Researcher: The target is S23 ribosomal protein, with this sequence: MNNKFLLANEIKNFILSLDSILINYPKKDIIIKKRIINTSFELLELVYLANNKIDNKENIKYECLSKISMIDFYFEYSYKKNYISLKNLNTYIFNLTKINKMLHGWINNEL

The starting minibinder is: MTKEERLEKLKEELEEKQEEHEEIDERIEELLEEFEELLEEEDDDDDDDDDDDEEIEEVKKKVNEELREFERAFVTIEQLRDAIEAVEQ

Folding the sequences together gives this model.
């Protein structure tokens, strides 16, 4: 019964890793870096919001999937622009795969 | 066919798909362990980096394939739950 805690913890760890990944963004694309950071915090906030048993809990879970999709796009964009290394992209893919799998389990009430 | 027979069939399909979803989950966990090991080897600065790159790309491909199957099973489970709810109405 600690799966919600595990999901939030993985998202926190991902957020904490962003400072080391998002170092080399030019000013013209700084908005992409900011979007990655903000969307990641919004994902964590949505998880906490759902855990507090407020109305629209099920819709919140699907909003989390949308946030993951946007983060994935921002990382693909960043890699194609050479703002992040292949090593950092691989680390991101590993961490986000874990989060995505946990989120699908949480939505199915398997957590 | 009766309402009860339709519900039983749908619940059996749901259970089967849930089991498939769990099997895919286990395969993804195994792939993630392999992926993590490969990522750690890169940090140890081995001069034979070309072999590591090919192994990483292969594991990434397998993870993507399994995650896609995982998500398809997830959608099917949601559809079966909706169908069961509609019949129970």
């Amino acid at each position: 019964m600690n799966n919600k805690f595990l999901l939030a913890n993985e998202i926190k760890n991902f957020i904490l890793s962003l400072d080391s990944i998002l170092i080399n963004y030019p000013k013209k694309d700084i908005i992409i870096k900011k979007r990655i950071i903000n969307t990641s915090f919004e994902l964590l906030e949505l998880v906490y919001l759902a855990n507090n048993k407020i109305d629209n809990k099920e819709n919140i879970k699907y909003e989390c999937l949308s946030k993951i999709s946007m983060i994935d796009f921002y990382f693909e964009y960043s890699y194609k622009k050479n703002y992040i290394s292949l090593k950092n992209l691989n680390t991101y893919i590993f961490n986000l795969t874990k989060i995505n799998k946990m989120l699908h389990g949480w939505i199915n009430n398997e957590l | 066919m009766t309402k009860e027979e339709r519900l039983e069939k749908l619940k059996e399909e749901l259970e089967e798909k849930q089991e498939e979803h769990e099997e895919i989950d286990e395969r993804i966990e195994e792939l993630l362990e392999e992926f993590e090991e490969l990522l750690e080897e890169e940090d140890d600065d081995d001069d034979d980096d070309d072999d590591d790159d090919e192994e990483i790309e292969e594991v990434k491909k397998k993870v993507n394939e399994e995650l896609r199957e995982f998500e398809r099973a997830f959608v099917t489970i949601e559809q079966l739950r909706d169908a069961i709810e509609a019949v129970e109405q």

Modeller: All structures and effects described here are computed predictions, with no binding measurements behind them.

Researcher: What does E29R+L39F do to the binder?

Modeller: In the binder's first helix, E29 forms a salt bridge with target K101, and L39 rests against target N90 and F94. Predicted affinity is lower than for the starting design, which remains the current lead. The mutant has no reliable pose. Arginine may repel K101, or phenylalanine may crowd F94.

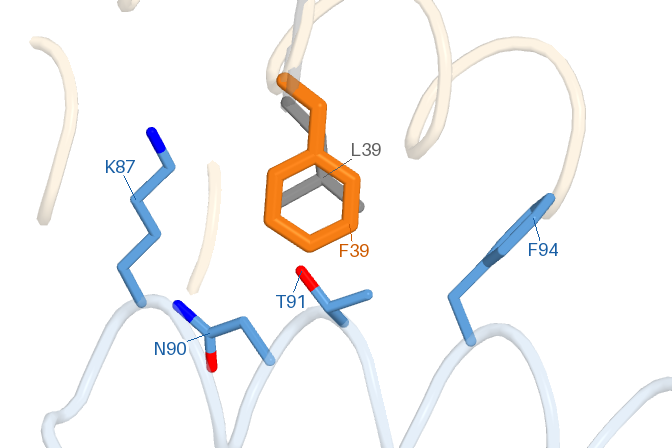
L39F, overlaid on the earlier pose, with the old side chain gray, the new one orange and target K87, N90, T91 and F94 blue. In every panel, a dashed line is a polar contact in that particular model; a bond that most other predictions lack is treated as absent in the text.

Researcher: And E15A+F35L?

Modeller: Binder E15 has no consistent target contact, while F35, also in the first helix, lies against target N90, I93 and F94. The pair gives a predicted loss, and its placement is uncertain. Leucine probably covers that patch less fully than the ring, though its effect is not isolated.

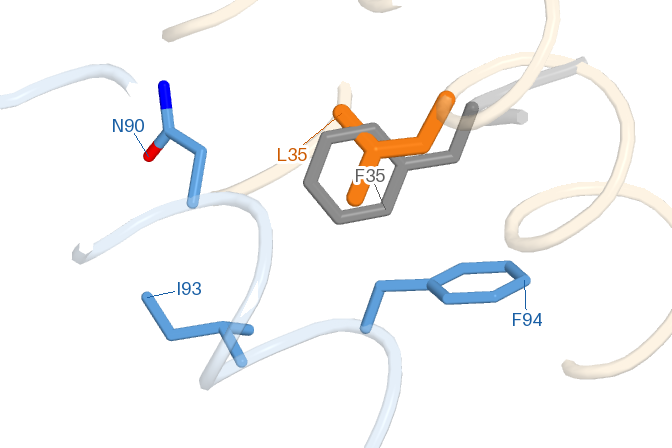
F35L beside target N90, I93 and F94.

Researcher: What about D25L+E29Y?

Modeller: Binder D25 and E29 both form salt bridges with target K101. Replacing them is computed to be unfavorable. No dependable pose emerges, but neither new side chain can balance the lysine's positive charge, which is a plausible cause.

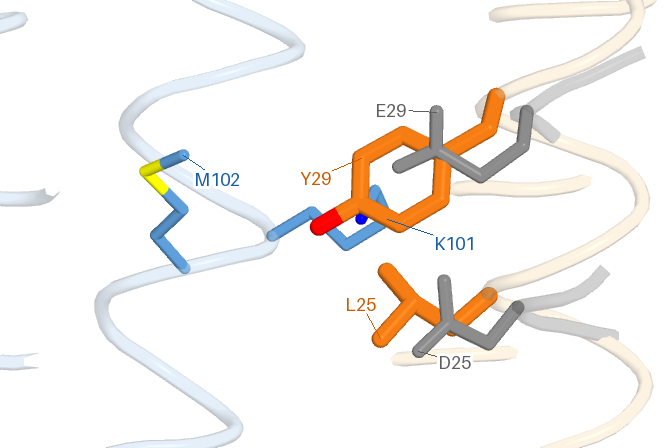
D25L+E29Y, overlaid on the earlier pose, near target K101 and M102.

Researcher: How does E29Y fare alone?

Modeller: This removes binder E29's bridge to target K101 and leaves D25 available. Predicted affinity decreases, again without a clear pose. An aromatic ring apparently cannot stand in for the acid, even with another acid nearby.

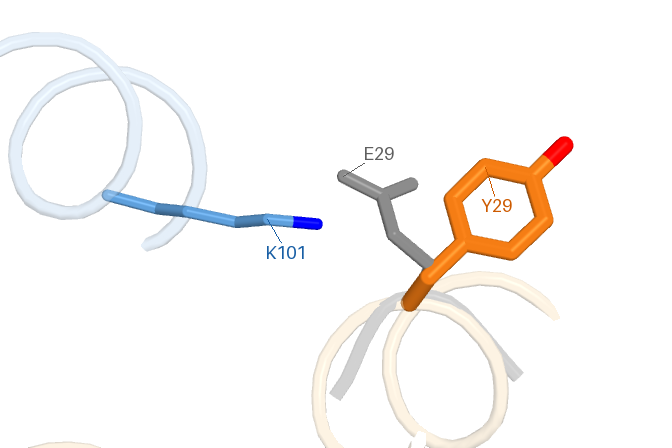
E29Y beside target K101.

Researcher: What happens with E29D+E78Q?

Modeller: Binder E29 pairs with target K101, and E78, in the second helix, hydrogen-bonds to target Y62. Predicted affinity is higher, and this mutant becomes the current lead. The shorter D29 keeps the salt bridge without lying along the lysine, while Q78 hydrogen-bonds to target N108 instead. Charge thus seems more important than length at position 29, but either substitution could supply the gain.

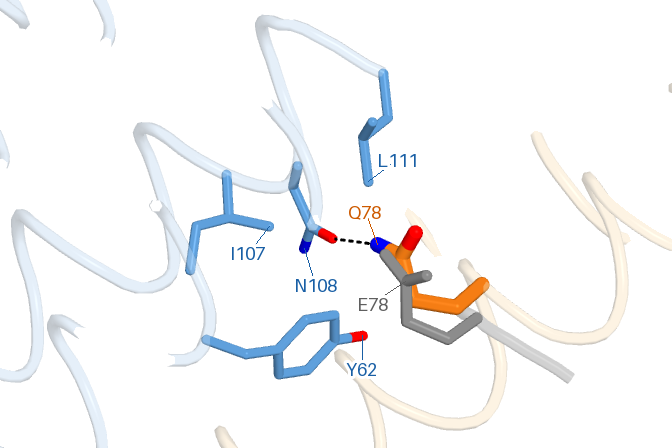
E78Q among target Y62, I107, N108 and L111.

Researcher: What does F74L do on that background?

Modeller: Binder F74, in the second helix, contacts target H104, I107 and N108. The substitution is predicted to be neutral and is not kept. Leucine still reaches H104 and N108, which may be enough. The I107 contact goes, as do binder D25's packing against target K101 and binder Q78's hydrogen bond to N108.

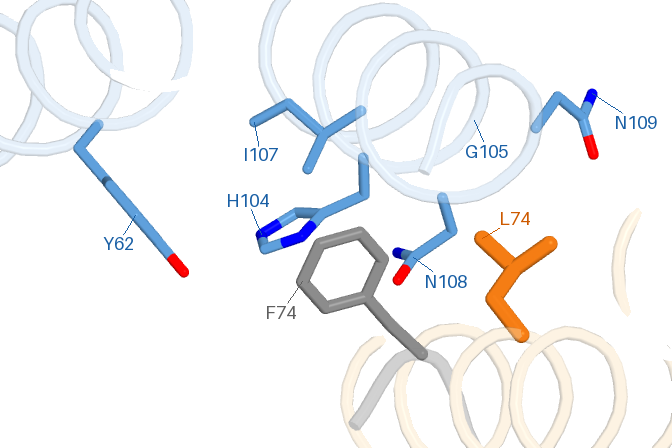
F74L with target Y62, H104, I107 and N108.

Researcher: And L32K+L67S?

Modeller: Binder L32 nestles among target F94, T97 and K98, while L67, on the second helix, only grazes target N100. There is a large predicted loss, with no trustworthy pose. Lysine may bring an unwelcome charge beside K98, and serine may weaken the binder's own hydrophobic packing.

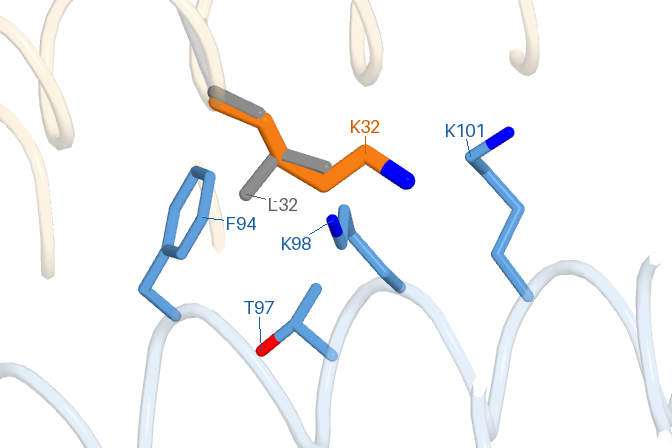
L32K, overlaid on the earlier pose, with target F94, T97, K98 and K101.

Researcher: How about V59A+K60V?

Modeller: Both sit in the binder's second helix. V59 has no persistent target contact, whereas K60 touches and hydrogen-bonds to target N90. Predicted affinity decreases sharply, and the binder cannot be placed reliably. Valine's side chain cannot make that bond, a likely cost, although V59A may contribute.

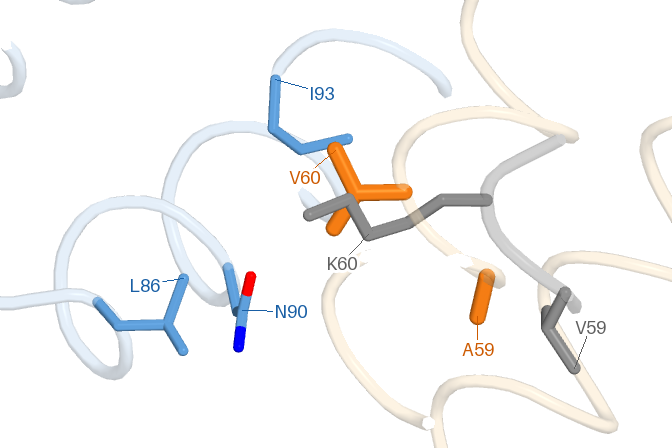
V59A+K60V near target L86, N90 and I93.

Researcher: What is predicted for F35P+K60L?

Modeller: Binder F35 covers target N90, I93 and F94, and binder K60 bonds to that same N90. The mutant is predicted to be strongly deleterious, and its contacts are unresolved. Proline removes the ring and probably distorts the first helix, while leucine, like valine, offers no side-chain hydrogen bond.

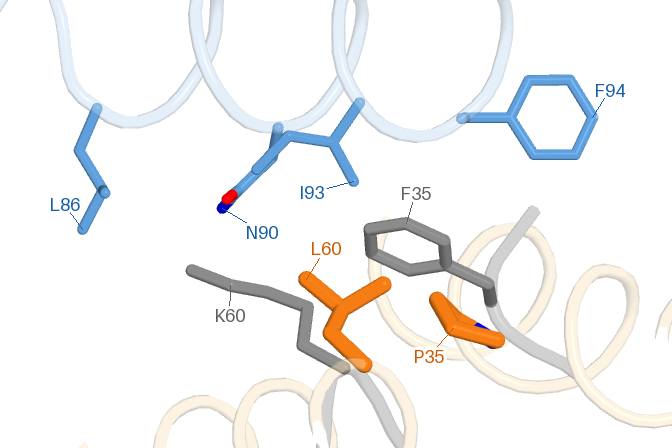
F35P+K60L, overlaid on the earlier pose, with target L86, N90, I93 and F94.

Researcher: And for H21F+F35T?

Modeller: In the current lead, H21 of the first helix hydrogen-bonds to target N108, and F35 occupies its patch around target I93. Predicted affinity is far lower, with no convincing pose. Small, polar threonine is probably a poor replacement for the ring, but losing the histidine's bond could also matter.

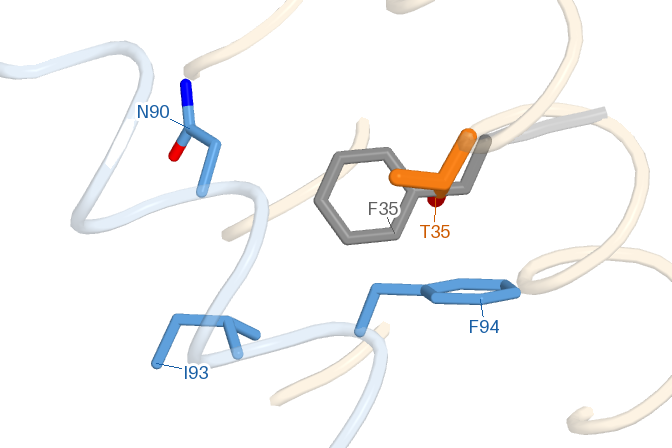
F35T facing target N90, I93 and F94.

Researcher: What about I77L+R81K?

Modeller: Late in the binder's second helix, I77 brushes target N108. Binder R81 hydrogen-bonds to the N108 backbone and leans on target N108 and L111. The result is a predicted gain, making this the current lead. L77 remains a marginal contact, while K81 keeps the backbone bond and trades the packing for another hydrogen bond to N108. Lysine may fit this polar site better, though the pair leaves the credit open.

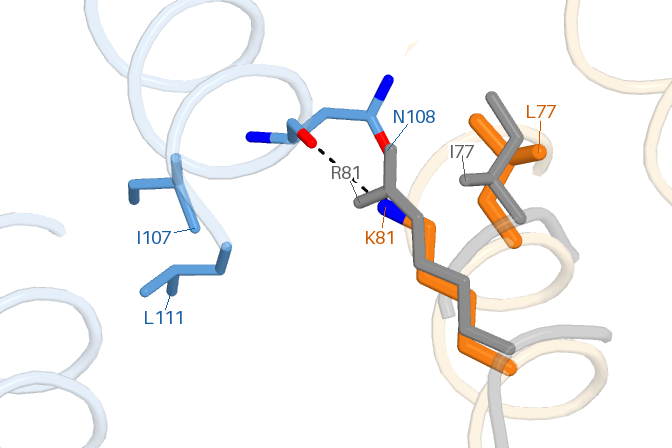
I77L+R81K near target I107, N108 and L111.

Researcher: What does E42A+L77I do?

Modeller: Binder E42, in the first helix, skims target K87, and binder L77 skims target N108. Predicted affinity is about the same, so the current lead stands. A42 has no regular contact, and I77 stays peripheral. Binder L39 loses target F94, and binder K81 loses its added bond to N108. Tolerance of the restored isoleucine suggests that R81K drives the previous gain, but that added bond does not readily explain it.

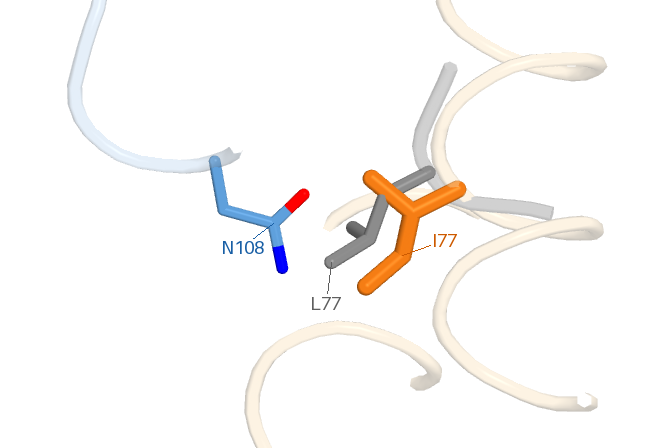
L77I beside target N108.

Researcher: How does L32V+E57K fare?

Modeller: Binder L32 fits against target F94, T97 and K98, while E57, in the second helix, just reaches target L86. The combination is computed to be highly unfavorable and yields no settled pose. Valine is shorter and less suited to helices than leucine, so it may underfill the site, but this mutant alone cannot exclude the charge reversal.

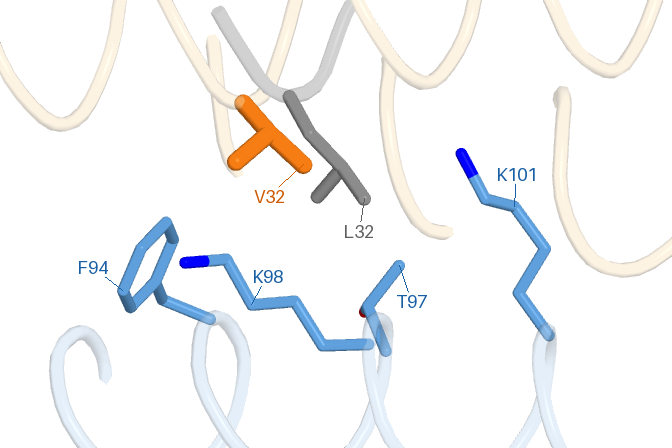
L32V with target F94, T97, K98 and K101.

Researcher: And F35Y+L39P?

Modeller: Binder F35 and L39, a helical turn apart, share target N90 and F94, with F35 also meeting target I93. Predicted affinity decreases greatly, leaving the new contacts uncertain. Proline probably disrupts the helix, and tyrosine's hydroxyl may be hard to bury. Whether tyrosine alone is tolerated remains unknown.

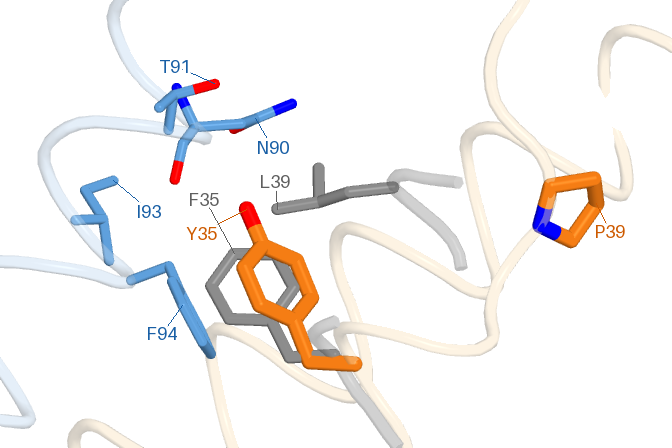
F35Y+L39P, overlaid on the earlier pose, with target N90, T91, I93 and F94.

Researcher: What does E57K do by itself?

Modeller: Binder E57 has only its glancing contact with target L86. The substitution is predicted to be neutral and is not carried forward. K57 makes no stable contact. Elsewhere, binder D52 picks up packing with target L86 and a hydrogen bond to target N90, while binder L39 loses target F94. This points to L32V as the main cause of the large predicted loss with L32V+E57K.

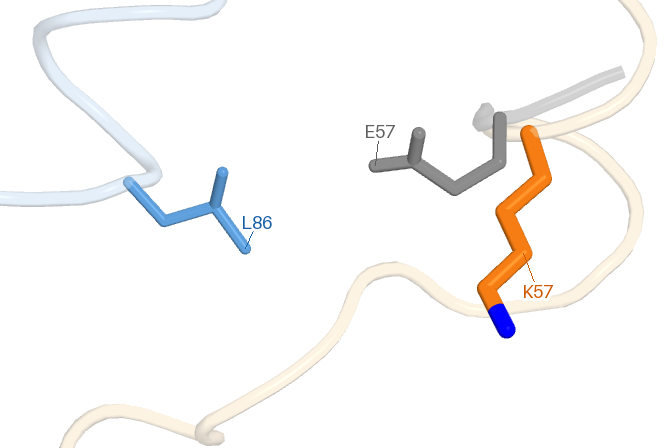
E57K near target L86.

Researcher: What about L67F?

Modeller: Binder L67 makes only faint contact with target T97 and N100. Predicted affinity increases greatly, and this mutant becomes the current lead. F67 packs against target T97, N100, K101 and H104, so the broad ring likely fills space that leucine leaves open. That apparently outweighs losing binder V63's contact with T97 and binder E71's hydrogen bond to N100.

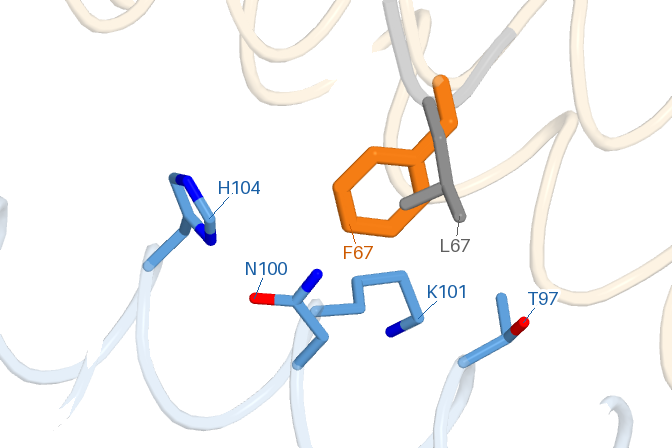
L67F among target T97, N100, K101 and H104.

Researcher: And I28L+F35L?

Modeller: In the binder's first helix, I28 lies against target K101, and F35 against target N90, I93 and F94. Predicted affinity is lower, so neither substitution is kept. L28 still meets K101, but L35 retains only F94, and binder L39 loses its contact with that residue. Reduced coverage at position 35 is the likelier cause, consistent with E15A+F35L, although F35L never appears alone.

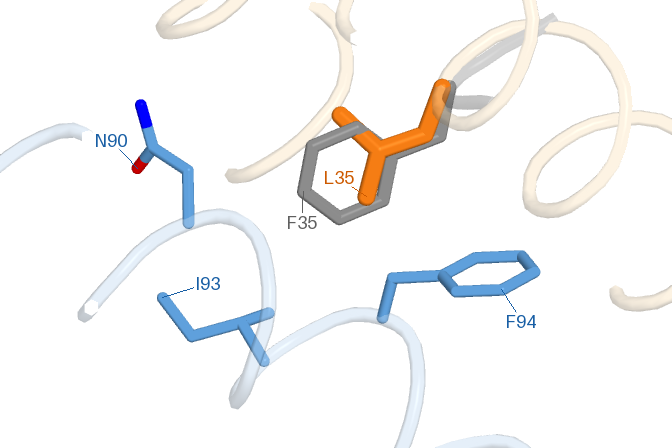
F35L with target N90, I93 and F94.

Researcher: Which design is best overall?

Modeller: The one carrying E29D+L67F+I77L+E78Q+R81K. Its predicted affinity is far higher than the starting design's, and its interface is modelled with confidence. Its sequence is: MTKEERLEKLKEELEEKQEEHEEIDERIDELLEEFEELLEEEDDDDDDDDDDDEEIEEVKKKVNEEFREFERAFVTLQQLKDAIEAVEQ

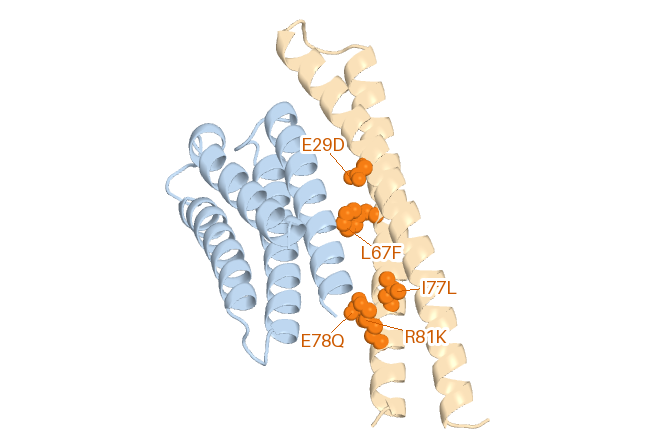
The whole final complex, with the target pale blue, the binder pale orange and side chains that differ from the start as orange spheres.

Researcher: What does this target want from a binder?

Modeller: The predictions favor two helices presenting large hydrophobic side chains to the target stretch from N90 to N108. The clearest gain comes from phenylalanine at binder position 67, spanning target T97 to H104. Leucine at 32 and phenylalanine at 35 appear to suit the surface around target F94, supported by binder L39. Binder F70 and F74 pack around target H104, with leucine tolerated at 74.

Around that core, the predictions favor acids at binder positions 25 and 29 for target K101, and lysines at 60 and 81 to hydrogen-bond with target N90 and N108, respectively. Peripheral binder positions 42, 57 and 77 seem more permissive.

The predictions argue against removing the negative charge at 29, shortening or charging the side chain at 32, shrinking the ring at 35, making 60 nonpolar, or putting proline in the first helix. Most of these cautions rest on paired substitutions, so they are less certain than the predicted effects of E29Y and L67F.